The target was the lipoprotein-releasing system ATP-binding protein LolD from Brucella suis biovar 1.

Target sequence: MAAEIILRLERIGRAYKEADRELIILNDADFTLRRGEMVALVAPSGAGKSTLLHTAGLLERPDSGDVVLDGRSCSKLSDDERTAVRRNDVGFVYQFHHLLPEFSALENVMLPQMIRGLSRKAAAERAQQLLEYMKIGKRASHRPAELSGGEQQRVAIARAVANAPLVLLADEPTGNLDPTTSSYVFGALEALVRQSGLAALIATHNHELARRMDRRVTLKDGRVVDL

Starting nanobody, numbered sequentially along the chain: QLQLVESGGGLVQAGGSMRLSCAASGTVEIASMGWHRQAPGKQRELVARIRFDTPRYDDSVKGRFTISRDNTKNTVYLQMNSLKVEDTAVYYCAAVTYEYSAEFVPRLDYWGQGTQVTVSS

All structures and binding effects described here were predicted by computation, not measured.

## Design 1: R51L/T54S

R51L/T54S reduced predicted binding relative to the starting nanobody, which remained the working design. In CDR2, Arg51 had formed a salt bridge with target Asp89 and hydrogen-bonded to the target backbone at Asn88 and Ala164, whereas Thr54 only grazed the surface. Leucine cannot supply those polar interactions, a plausible cause, although the variant could not be placed reliably.

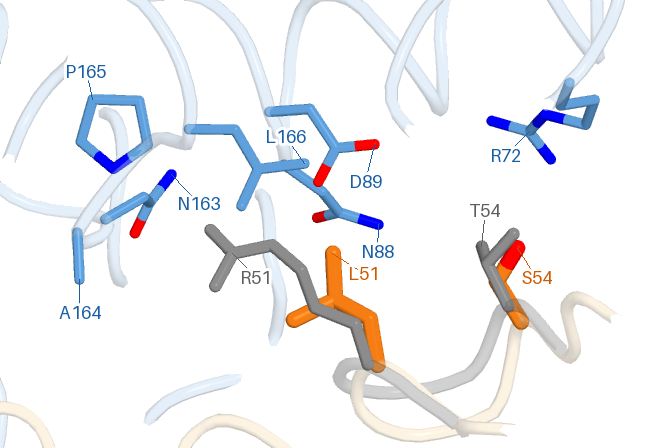
R51L/T54S overlaid on the earlier pose near target Asn88, Asp89 and Ala164, with old side chains gray, new ones orange and target residues blue. In every panel, a dashed line is a polar contact in that particular model; the text goes by what most predictions agree on, which may be fewer bonds.

## Design 2: R51D/T54V/R107K

Predicted binding was reduced by R51D/T54V/R107K. No dependable pose emerged, but binder Asp51 would have faced target Asp89, probably turning attraction into repulsion. In CDR3, Lys107 preserved the positive charge that had sat awkwardly near target Arg35.

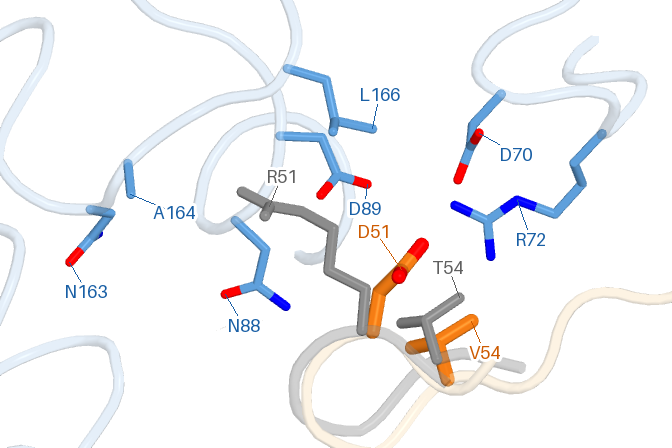
R51D/T54V overlaid on the earlier pose near target Arg72, Asn88 and Asp89.

## Design 3: F52M/A102Q

With F52M/A102Q, predicted binding was reduced and the pose became uncertain. Phe52 of CDR2 had rested against target Asn88 and Arg116, whose planar groups may suit a ring better than flexible methionine. Ala102 of CDR3 had hydrogen-bonded to target Lys135 through backbone atoms, an interaction glutamine could in principle retain.

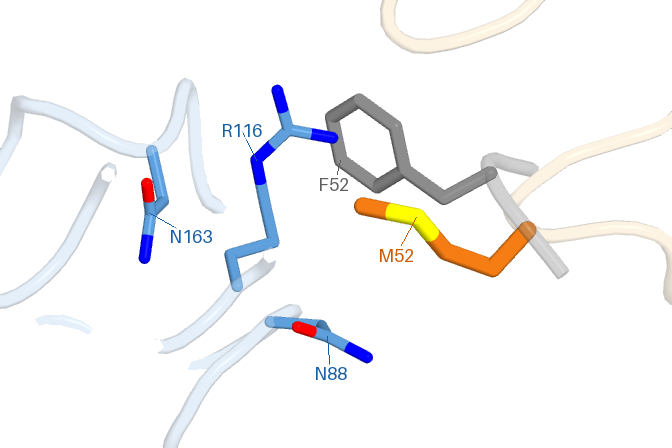
F52M beside target Asn88, Arg116 and Asn163.

## Design 4: E29D/F52Y

E29D/F52Y improved predicted binding and became the working design. In CDR1, the shorter Asp29 kept the salt bridge to target Arg116, added one to target Arg126 and lay against target Leu118. Binder Tyr52 preserved the ring contacts while its hydroxyl reached the target backbone at Asn163. Either mutation could have contributed, since each added polar interactions without giving up its existing ones.

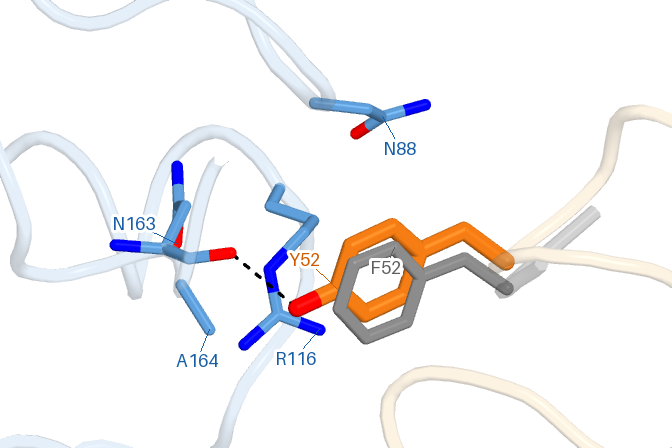
F52Y beside target Asn88, Arg116 and Asn163.

## Design 5: R49L/Y52W/S101F

R49L/Y52W/S101F greatly reduced predicted binding. Leucine removed the charge through which Arg49 of CDR2 had paired with target Glu4 and Asp70, and tryptophan lacked the hydroxyl that had reached target Asn163. Binder Ser101 had only brushed target Tyr133. Without a credible pose, these effects could not be separated.

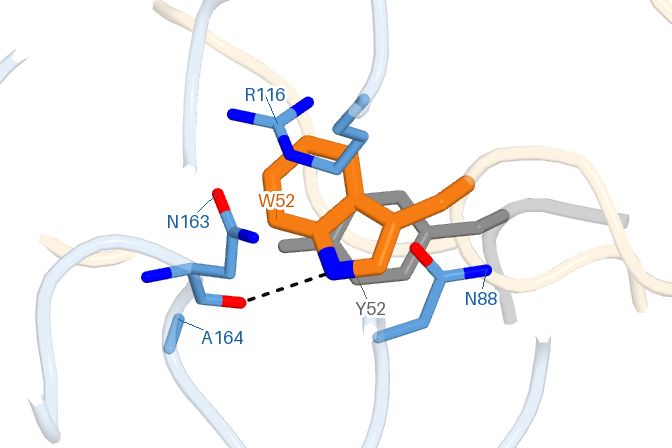
Y52W near target Asn88, Arg116 and Asn163.

## Design 6: R49G/Y52F/R107N

Predicted binding was sharply reduced by R49G/Y52F/R107N, and no reliable complex was modelled. Asparagine removed a like charge near target Arg35, but any relief was presumably outweighed by losing the binder's Arg49 salt bridges and Tyr52 hydrogen bond.

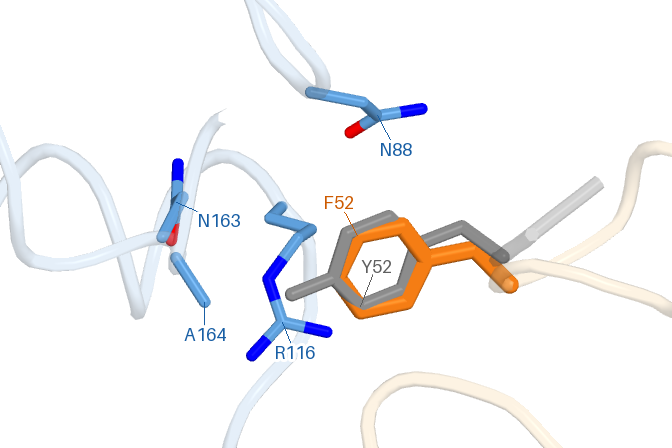
Y52F near target Asn88, Arg116 and Asn163.

## Design 7: R51S/Y52W/A102Q

The combination R51S/Y52W/A102Q strongly reduced predicted binding and left the pose unresolved. Serine was probably too short, as well as uncharged, to replace binder Arg51 opposite target Asp89, and the neighboring tryptophan added bulk while removing a hydroxyl. Binder Ala102 had made only glancing contact in the working design.

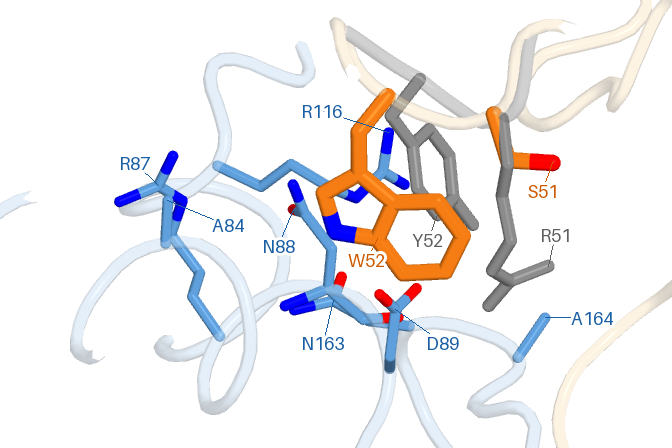
R51S/Y52W overlaid on the earlier pose near target Asn88, Asp89 and Arg116.

## Design 8: R51F/Y98V/S101W

R51F/Y98V/S101W reduced predicted binding. The nanobody adopted a different pose, with its Phe51 against target Phe103, Glu107, Leu111 and Met114, and its Trp101 against target Arg87 and Pro112. Binder Tyr98 had touched target Ala164, whereas valine merely skimmed target Ile115. The new aromatic contacts apparently did not compensate for the polar network of binder Arg51.

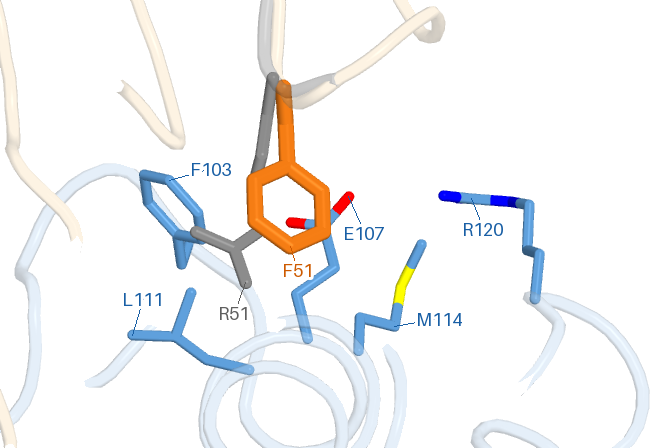
R51F near target Phe103, Leu111 and Met114, with the old binder overlaid on the new pose.

## Design 9: D29R/Y52R/Y98N

After D29R/Y52R/Y98N, predicted binding was greatly reduced. The variant had no trustworthy placement, but the earlier pose would have put both new arginines near target Arg116, suggesting repulsion. The binder also gave up the acid that paired with target Arg126 and the ring that met target Ala164.

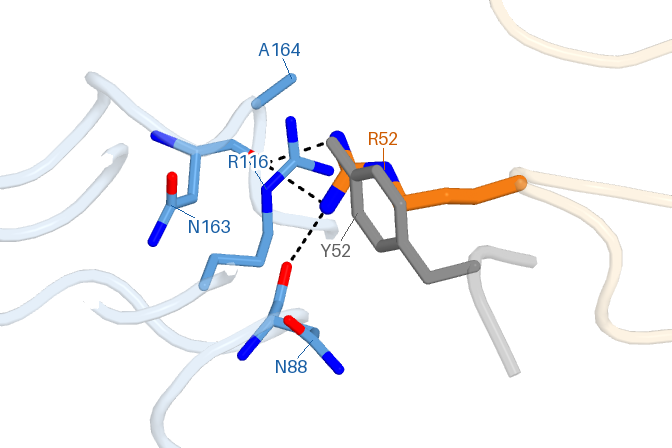
Y52R beside target Asn88, Arg116 and Asn163.

## Design 10: T54S/Y100F/R107E

T54S/Y100F/R107E reduced predicted binding by a large margin. Yet binder Glu107 gained a salt bridge with target Arg35, and Phe100 of CDR3 kept the tyrosine's contacts with target Gln129, Leu130 and Leu192. Binder Ser54 lost most of threonine's contact with target Arg72, but the contacts did not explain so large a decline.

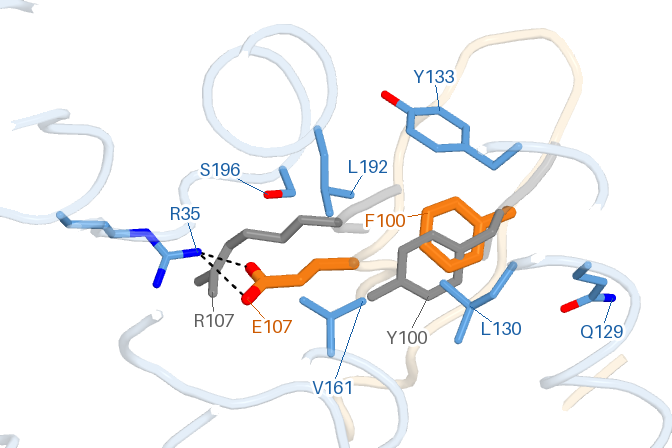
Y100F/R107E with target Arg35, Gln129, Leu130 and Leu192.

## Design 11: R49N/Y100S

Predicted binding was much reduced with R49N/Y100S, which gave no dependable pose. Neutral asparagine could not form salt bridges with target Glu4 and Asp70, while serine lacked the ring that had covered target Leu130 and Leu192. Either loss may have mattered.

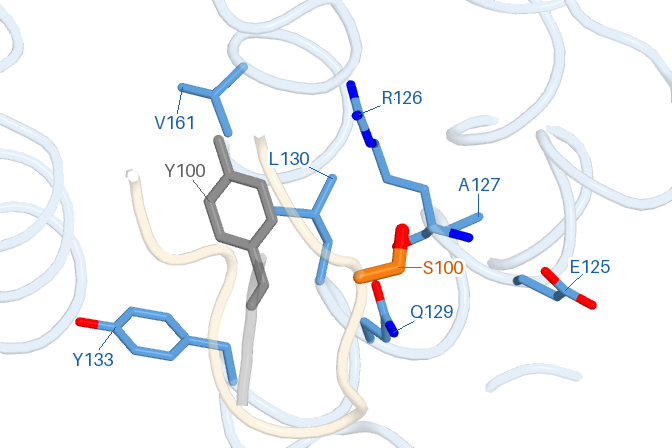
Y100S overlaid on the earlier pose near target Gln129, Leu130 and Tyr133.

## Design 12: D53K/R56P

The CDR2 mutations D53K/R56P sharply reduced predicted binding. Binder Asp53 had hydrogen-bonded to target Asn88, and binder Arg56 had formed salt bridges with target Glu4 and Asp70. Lysine reversed one charge, while proline erased the other and may have distorted the backbone, though the pose was too uncertain to tell.

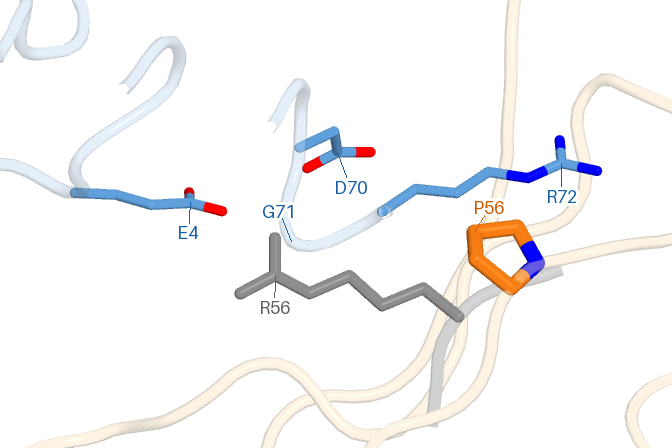
R56P near target Glu4, Asp70, Gly71 and Arg72.

## Design 13: R49K/Y52I/R56I

R49K/Y52I/R56I left predicted binding greatly reduced, with no reliable placement. Lysine conserved its position's charge, so the isoleucines seemed likelier causes. One removed the ring beside target Asn88 and Arg116, the other a positive partner for target Glu4 and Asp70.

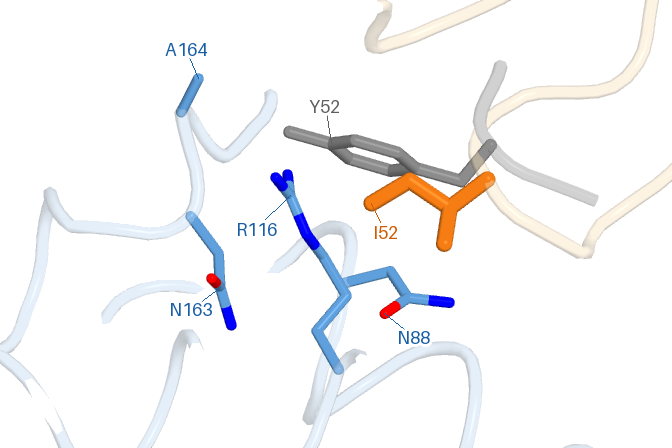
Y52I beside target Asn88, Arg116 and Asn163.

## Design 14: Y100F/D109E

Predicted binding was essentially unchanged by Y100F/D109E, and the working design was retained. Binder Phe100 lay against target Arg126, Gln129 and Leu130, while neither acid at binder position 109 made steady contact. This apparent tolerance of phenylalanine suggested that T54S or R107E lay behind the decline in design 10.

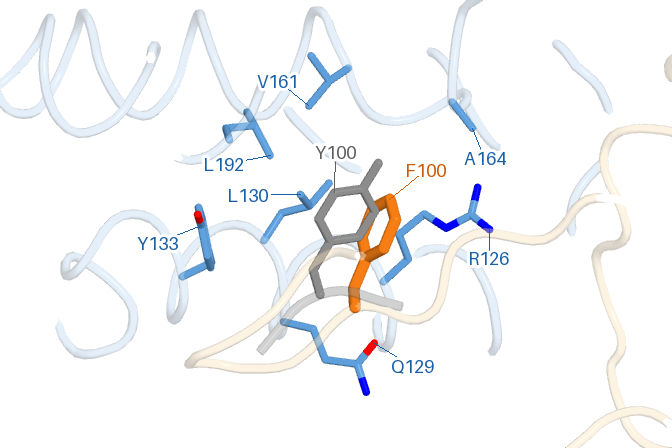
Y100F among target Arg126, Gln129 and Leu130.

## Design 15: Y98H/Y100F/P106I

The CDR3 mutations Y98H/Y100F/P106I improved predicted binding and were carried forward. Binder His98 still met target Ala164, binder Phe100 rested on target Arg126 and Leu130, and binder Ile106 lightly touched target Gln195 and Ser196. These contacts offered no clear explanation, although replacing proline might have let the loop settle differently.

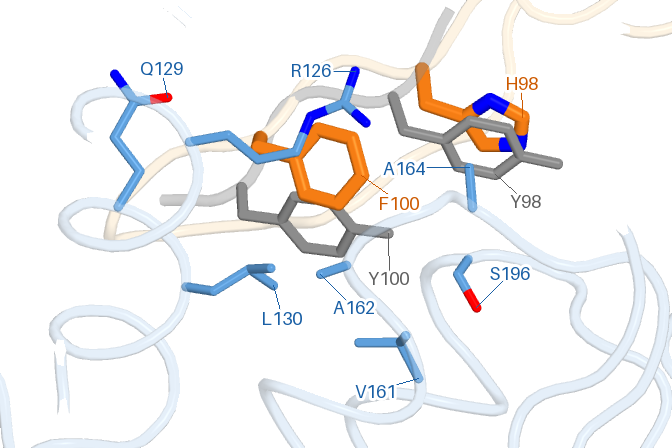
Y98H/Y100F near target Arg126, Leu130 and Ala164.

## Design 16: R49K/F100Y/F104G

With R49K/F100Y/F104G, predicted binding improved, and all three mutations entered the working design. The binder's restored Tyr100 kept its ring contacts and added hydrogen bonds to the target backbone at Ala162 and Ala164, while its Arg107 gained a backbone hydrogen bond with target Gln195. Binder Lys49 held target Asp70 but no longer reached target Glu4, and glycine replaced a CDR3 ring that had scarcely met the target. The added hydrogen bonds may have outweighed the losses, but no mutation was tested alone.

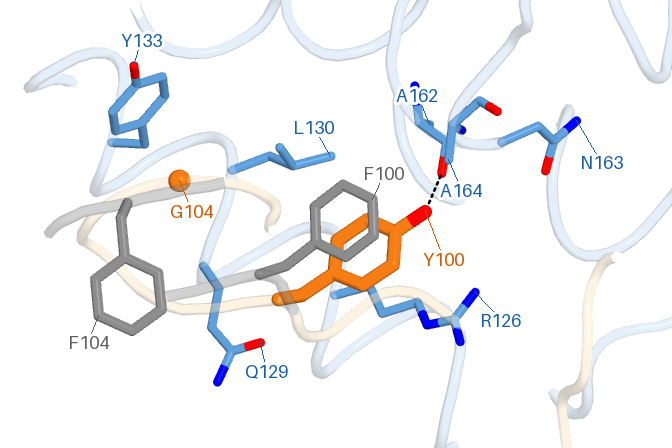
F100Y/F104G near target Arg126, Tyr133, Ala162 and Ala164.

## What the predictions favored

Design 16 was the best overall, with predicted binding greatly improved over the start. It carried E29D/R49K/F52Y/Y98H/F104G/P106I.

Final sequence: QLQLVESGGGLVQAGGSMRLSCAASGTVDIASMGWHRQAPGKQRELVAKIRYDTPRYDDSVKGRFTISRDNTKNTVYLQMNSLKVEDTAVYYCAAVTHEYSAEGVIRLDYWGQGTQVTVSS

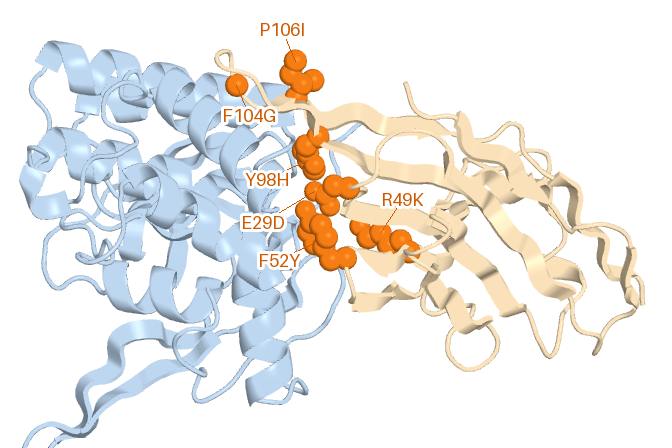
The final complex, with the target pale blue, the binder pale orange and side chains that differ from the start as orange spheres.

The predictions favored a binder that matched the target's separate charged patches. Its Asp29 faced target Arg116 and Arg126, its Arg51 engaged target Asp89 and nearby backbone, and its Asp53 met target Arg87 and Asn88. Positive side chains at binder positions 49 and 56 served the acidic patch around target Asp70, with lysine acceptable at 49.

At binder positions 52 and 100, the best design used tyrosines, which combined ring contacts with hydrogen bonds to the target backbone, although phenylalanine was tolerated at 100. The binder's His98 ring against target Ala164 and its Val105 against target Leu192 and Ser196 added further contact.

The predictions argued against neutralizing or reversing those charges, or placing tryptophan or a nonaromatic residue at binder position 52, though these mutations always came with others. No design that replaced binder Arg107 improved predicted binding, even with a new salt bridge to target Arg35, so an apparent charge mismatch was not by itself a dependable guide to mutation.